Mutating a nanobody against Replication factor A protein 3

The starting design is a nanobody that sits against a largely helical face of Replication factor A protein 3 from Pezizomycotina. All structures and outcomes here come from computer prediction, and none is measured in an experiment.

Starting nanobody: QVQLVESGGGSVQAGGSLRLSCAASGQTEGIAFMGWFRQAPGKEREGVAALDLIFLDTYYADSVKGRFTVSLDNAKNTVYLQMNSLKPEDTALYYCAAWRYTGSGSDRPSTTLYWGQGTQVTVSA

Target: MADQTPRINAPLLEQFTHQTVRILGKVTQLRGEQATIDASGNINLHLNRDSHLTLNNAVEVIGKVNQDLSVRVLSSTDFGSNIDFTAADAVVDVTHRYKEIFYGED

Co-folded model of the target and the binder:
């Protein structure tokens, strides 16, 4: 059996501290090994050496939520510039409203 | 409004296979998820499998993992449930469900859940 890494956005960060999550967001700032994405709110990212983000593109990050609500990136995937973020938010909303179906206890 | 029509149910012996279909029609452009639920007599409805239509992630109940596969024919707005290695405990009325989102103007999308009428699956020992 495989547990899905939960998909979240900025409003859910507080509920997922110290957990590994998936976040789709638009890259709004890049500075060295730090970045900001907009995923229904700003999320600060601590990048690793393999992270290759593109300003103004959508990116999916898999990362661990820190206590200060920043995210330490484990991996990233560029999704380009043609992403429907309203649909992405709907996916997040449904999966967390129906956690017992989508994310299971076991 | 969204209409969901299930088909493919029937009777089969244990170890057999069935493929369920659920065709969506109406205002389908806002559907973010489609999935399958089931209800056996005297039990509560439970989730079986689902597929998000945005990222194409799939979700399965532990009891069906490795035996059931959910898939999508996007051109037909149709989701399928391939059920292999069927067991008598899989006997149930199977319902298709769809979640349609609306409105980018709110702080978060509003979603509406739609149900099909169900298709019976019976697995005999």
């Amino acid at each position: 059996m495989a547990d899905q890494t939960p998909r979240i956005n900025a409003p859910l960060l507080e509920q997922f501290t110290h957990q590994t999550v998936r976040i789709l967001g638009k890259v709004t700032q890049l500075r060295g090994e730090q970045a900001t994405i907009d995923a229904s709110g700003n999320i600060n990212l601590h990048l690793n050496r393999d992270s290759h983000l593109t300003l103004n593109n959508a990116v999916e990050v898999i990362g661990k939520v820190n206590q200060d609500l920043s995210v330490r990136v484990l991996s990233s995937t560029d999704f380009g510039s043609n992403i429907d973020f309203t649909a992405a938010d709907a996916v997040v909303d449904v999966t967390h409203r129906y956690k017992e179906i989508f994310y299971g206890e076991d | 409004q969204v209409q969901l029509v299930e088909s493919g149910g029937g009777s089969v012996q244990a170890g057999g296979s069935l493929r369920l279909s659920c065709a969506a029609s109406g205002q389908t452009e806002g559907i973010a998820f489609m999935g399958w639920f089931r209800q056996a007599p005297g039990k509560e409805r439970e989730g079986v499998a689902a597929l998000d239509l945005i990222f194409l992630d799939t979700y399965y109940a532990d009891s069906v993992k490795g035996r059931f596969t959910v898939s999508l024919d996007n051109a037909k707005n149709t989701v399928y449930l391939q059920m292999n290695s069927l067991k008598p405990e899989d006997t149930a009325l199977y319902y298709c469900a769809a979640w349609r989102y609306t409105g980018s103007g709110s702080d978060r999308p509003s979603t509406t859940l739609y149900w099909g009428q169900g298709t019976q699956v019976t697995v005999s020992a």

Residues are numbered sequentially along each chain, not by an antibody scheme. The binder's Phe33 (CDR1) covers target Val91, Val94, Thr95 and Phe102, and its framework Phe37 meets target Ile101. CDR2 stretches from target Phe102 to the strand residues Arg22, Leu24 and Phe79. CDR3 follows the target helix from Thr86 to Arg97.

Q: What happens when F55R in CDR2 is combined with L113F in CDR3?

A: The design ranks far worse than the start, which remains the working design. Binder Phe55 lies against target Arg7, Leu24, Phe79, Ala88 and Val91, while binder Leu113 only grazes target Tyr98. The mutant cannot be placed reliably, so its contacts are unknown. A positive charge in a greasy patch beside an arginine is a plausible cause, though L113F may contribute.

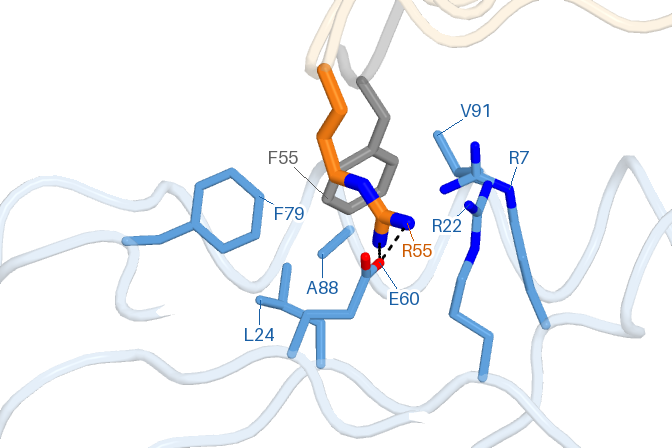
F55R is shown near target Arg7, Leu24, Phe79 and Val91, with the old side chain gray, the new one orange and target residues blue. Here and below, any dashes link polar atoms that lie close in one sampled model; the text follows the consensus of the predictions, so the two can differ.

Q: How does the design fare with Y59F in CDR2 and T111K in CDR3?

A: It is less likely to bind, by the model, and the pair is dropped. Binder Tyr59 rests on target Phe102, and binder Thr111 touches target Val94 and hydrogen-bonds to Arg97. Lysine could forfeit that bond and repel the arginine, but with no dependable structure for the double mutant, neither change can be singled out.

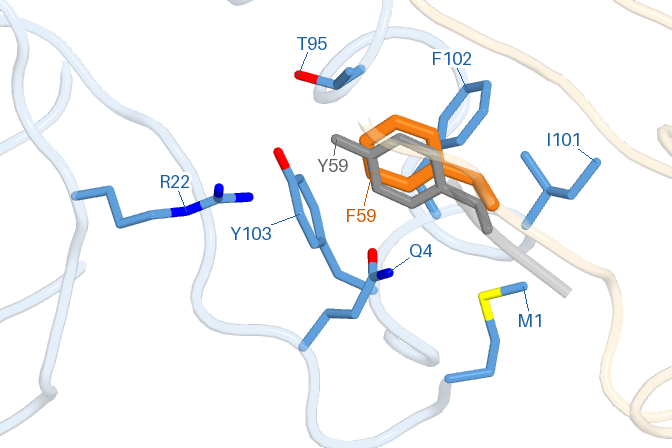
Y59F is shown with target residues including Ile101 and Phe102.

Q: What do D57E and Y59A, both in CDR2, do together?

A: Predicted affinity falls, so neither is kept. Binder Glu57 preserves the aspartate's salt bridges to target Arg7 and Arg22. Binder Ala59 touches target Ile101 and Phe102, but binder Trp99 loses Phe102. Removing the tyrosine ring may loosen this aromatic cluster, although the longer acid could also matter.

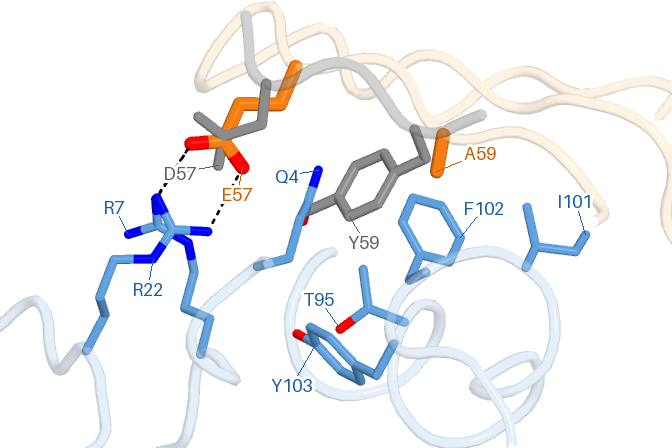
Y59A and D57E appear with target Arg7, Arg22, Ile101 and Phe102.

Q: What about the CDR2 pair D52I and Y59W?

A: This step ranks worse and is set aside. Binder Ile52 keeps the aspartate's contact with target Val91 and adds Arg7, while binder Trp59 only brushes target Phe102 and its surroundings. Binder Ile54 shifts from target Val91 to Ala88, which binder Phe55 loses. The bulkier pair seems to disturb how the loop sits.

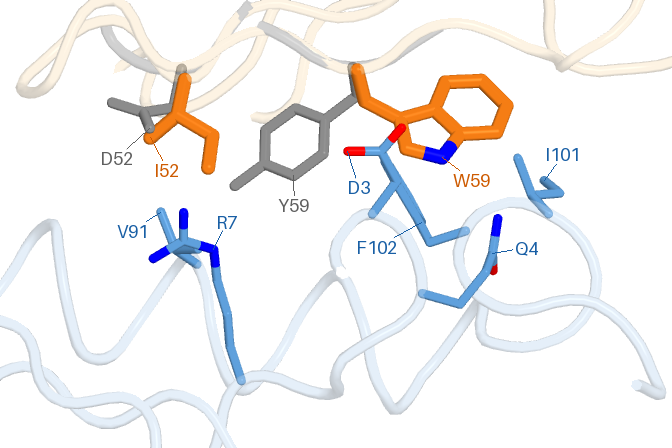
Y59W and D52I appear near target Arg7, Val91 and Phe102, with the old binder overlaid on the new pose.

Q: What follows from A50F in CDR2?

A: Predicted affinity rises, and A50F enters the working design. Binder Ala50 reaches only target Phe102, whereas phenylalanine also meets Ile101 and Met1. The ring probably fills spare room beside Ile101 and Phe102, burying more hydrophobic surface.

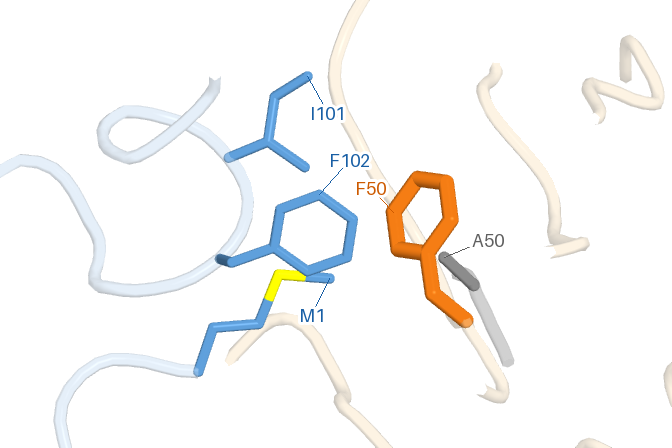
A50F is shown with target Met1, Ile101 and Phe102.

Q: With Phe50 in the binder, what does I54F do in the same loop?

A: It ranks far better and is carried forward. Binder Ile54 touches target Ala87 and Val91. Phenylalanine gives up Val91 but spans target Leu24, Ile83, Ala87 and Ala88. The longer, flat side chain appears to fit a nonpolar pocket between helix and strand.

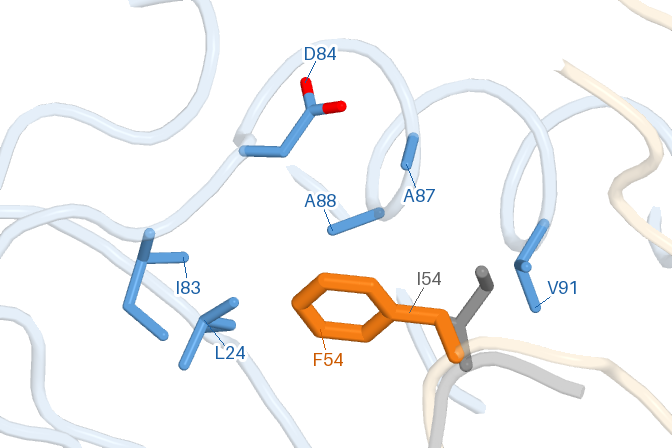
I54F is shown among target Leu24, Ile83, Ala87, Ala88 and Val91.

Q: What is the effect of F50Y, which adds a hydroxyl to that ring?

A: By the model, the design is less likely to bind, so binder Phe50 stays. Either ring contacts target Ile101 and Phe102. Farther off, binder Phe54 loses target Ile83, and binder Tyr101 loses its hydrogen bond to target Asp84. Accommodating the hydroxyl may nudge the whole binder.

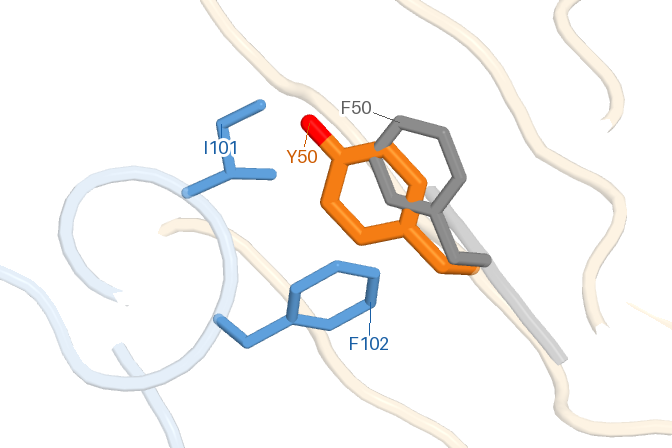
F50Y appears beside target Ile101 and Phe102.

Q: How does D52A compare with the working design?

A: It ranks worse and is discarded. Alanine touches target Val91 just as binder Asp52 does, but binder Phe55 parts from target Phe79. The aspartate may help shape CDR2, an idea that also fits the step containing D52I.

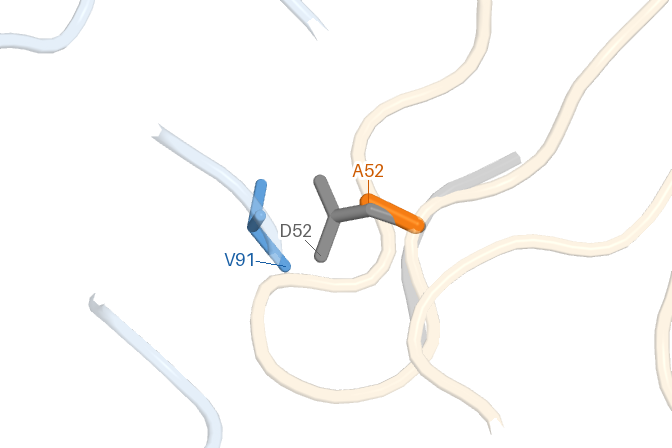
D52A appears beside target Val91.

Q: What comes of F55Y in CDR2 together with P109L in CDR3?

A: The model finds this design more likely to bind, and both mutations are kept. Binder Tyr55 retains target Arg7, Leu24, Phe79 and Val91, though not Ala88. Binder Leu109 adds target Asp93 to the proline's contacts with Asp89 and Ala90. Binder Thr111 gains a hydrogen bond to target Asp93, while binder Asp57 loses its salt bridge to target Arg22. CDR3 may now sit more snugly on the helix, but either mutation could account for the gain.

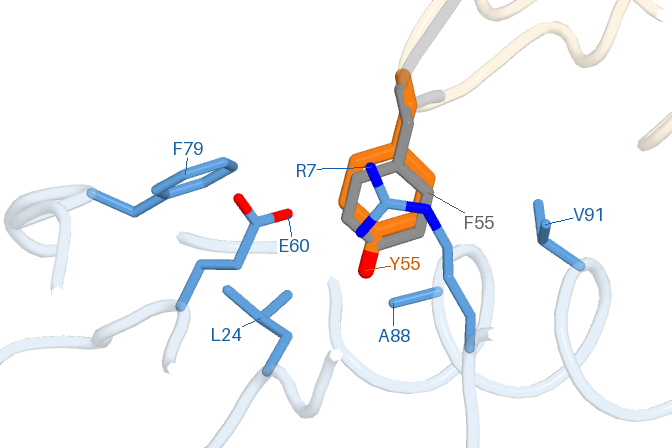
F55Y is shown with target Arg7, Leu24, Phe79, Ala88 and Val91.

Q: What does D57E do on its own?

A: Predicted affinity holds about level, and the working design keeps Asp57. Glutamate pairs with target Arg7 and also reaches Arg22. An extra salt bridge may barely repay the cost of shedding water and fixing a flexible side chain.

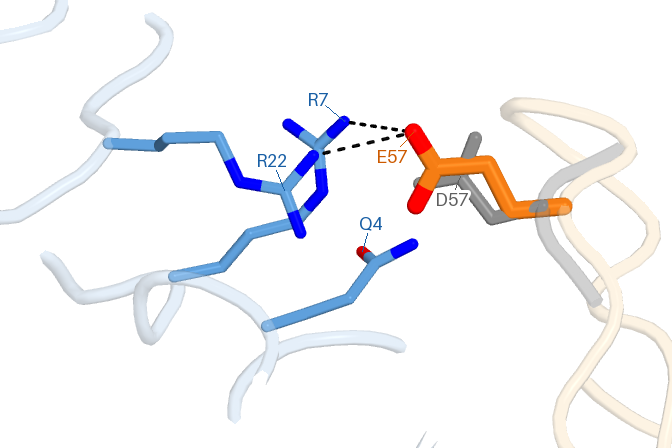
D57E is shown with target Gln4, Arg7 and Arg22.

Q: How does the design respond to F54S?

A: Predicted affinity falls sharply, and the mutation is rejected. In the working design, binder Phe54 nestles among target Leu24, Ile83, Asp84, Ala87 and Ala88. Serine merely skims Ala87 and Val91, presumably leaving the pocket empty.

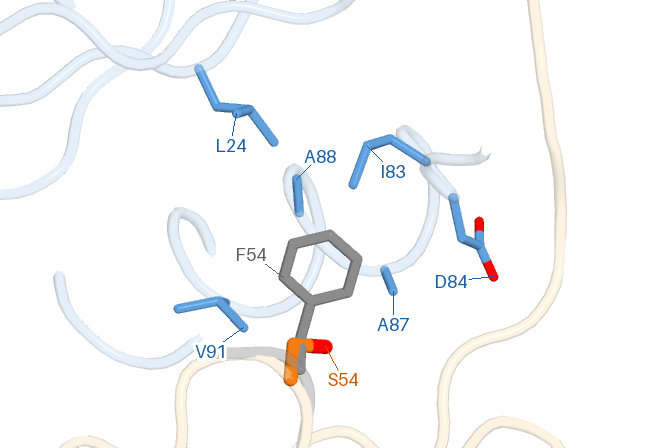
F54S appears among target Leu24, Ile83, Asp84, Ala87 and Ala88.

Q: And next door, what does Y55N do?

A: It ranks far worse, so binder Tyr55 remains. Asparagine holds on to target Arg7 but loses Leu24, Phe79 and Val91. A short polar side chain apparently cannot cover the hydrophobic surface that phenylalanine or tyrosine does.

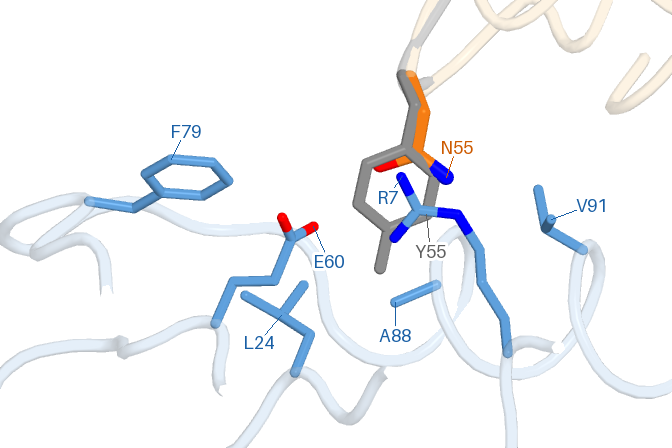
Y55N appears with target Arg7, Leu24, Phe79 and Val91.

Q: What results from A32V in CDR1 with W99F in CDR3?

A: The ranking is essentially unchanged, and neither is adopted. Binder Val32 adds target Ala87 and Val91 to the alanine's contact with Ala90. Binder Phe99 keeps target Val94 and Tyr98 but lacks the tryptophan's reach to Phe102. A gain and a loss may cancel, or both may be unimportant.

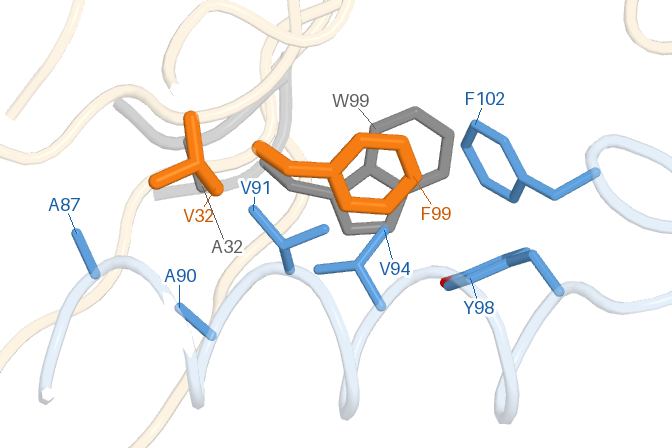
W99F and A32V are shown with target Ala87, Ala90, Val91, Val94, Tyr98 and Phe102.

Q: Where does T112N in CDR3 leave the design?

A: It ranks about the same, and binder Thr112 is retained. Neither side chain makes lasting contact with the target, which probably explains the indifference.

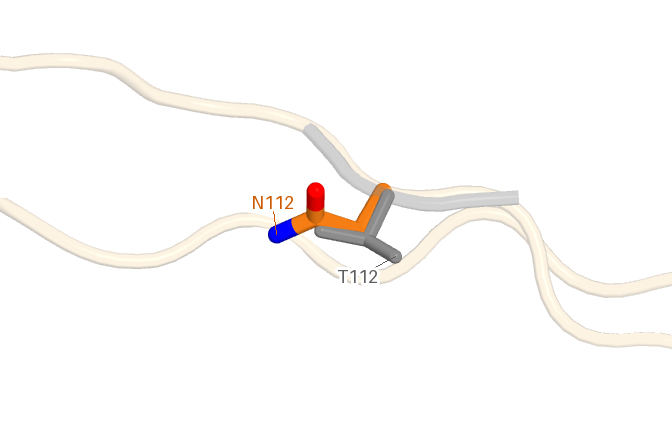
T112N is shown with no target residue near enough to draw.

Q: What happens with F54Y in CDR2 and Y101F in CDR3?

A: The design is far less likely to bind, by the model, and both are dropped. Binder Tyr54 keeps target Ala87 and Ala88 but loses Leu24, Ile83 and Asp84. Binder Phe101 touches target Thr86, Ala87 and Ala90, as the tyrosine does. This suggests that the pocket resists a hydroxyl at position 54, although the step does not isolate it.

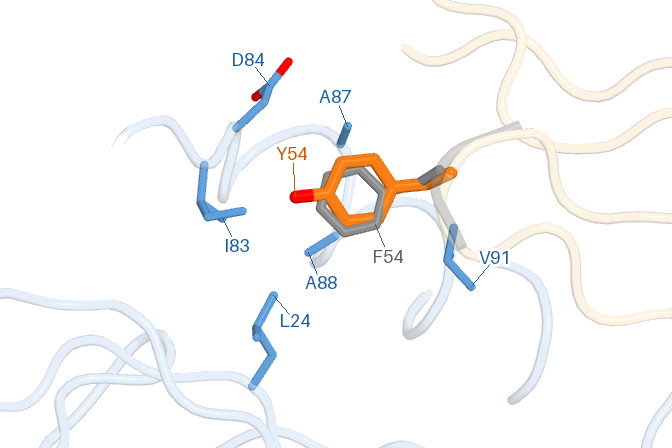
F54Y is shown among target Leu24, Ile83, Asp84, Ala87 and Ala88.

Q: What is the effect of F33S in CDR1?

A: Predicted affinity hardly moves, and binder Phe33 stays. Its ring covers target Val91, Val94, Thr95 and Phe102, whereas serine only grazes Val94 and Phe102. Binder Ser104 picks up target Thr86, but the contacts do not really explain why losing the ring is tolerated.

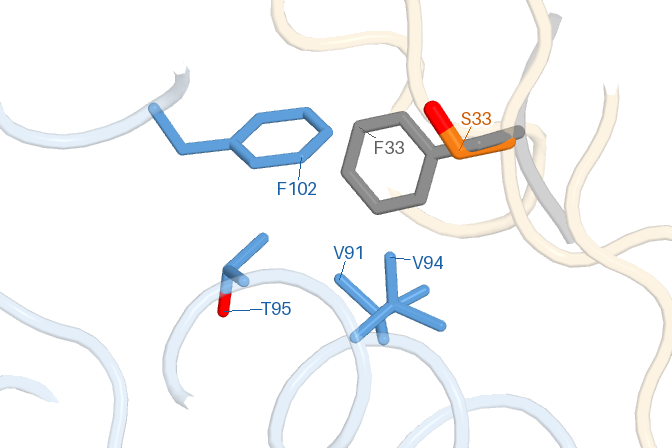
F33S appears with target Val91, Val94, Thr95 and Phe102.

The best design overall carries A50F, I54F, F55Y and P109L. It ranks far better than the start, and its interface is predicted with confidence.

Final nanobody: QVQLVESGGGSVQAGGSLRLSCAASGQTEGIAFMGWFRQAPGKEREGVAFLDLFYLDTYYADSVKGRFTVSLDNAKNTVYLQMNSLKPEDTALYYCAAWRYTGSGSDRLSTTLYWGQGTQVTVSA

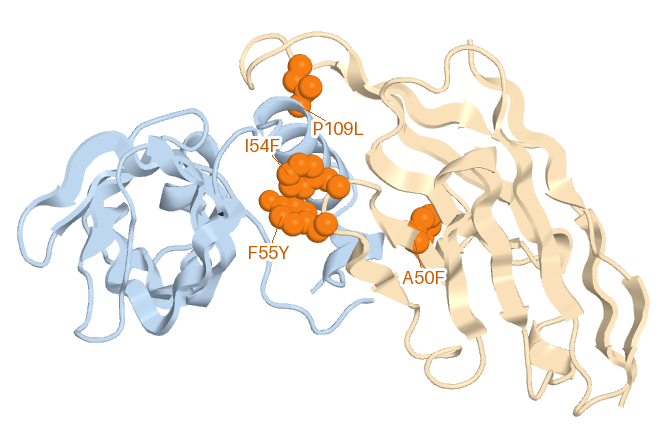
The final complex is shown with the target pale blue, the binder pale orange and side chains that differ from the start as orange spheres.

Against this target, the predictions favor aromatic side chains in CDR2. Binder position 54 does best with phenylalanine, reaching target Leu24 and Ile83. Position 55 suits tyrosine or phenylalanine over target Leu24, Phe79 and Val91, and position 50 prefers phenylalanine against target Ile101 and Phe102.

Around that core, the favored binder keeps Asp52, Tyr59 and either acid at 57, facing target Arg7. Its Trp99, Tyr101, Leu109 and Thr111 line the target's helical face, though Leu109 is tested only alongside Tyr55. The predictions argue against small polar residues at binder positions 54 and 55, tyrosine at 50 and alanine at 52. Paired mutations also cast doubt on tyrosine at 54 and arginine at 55. Binder positions 33 and 112 tolerate the changes tried, and an added salt bridge from position 57 brings no predicted gain.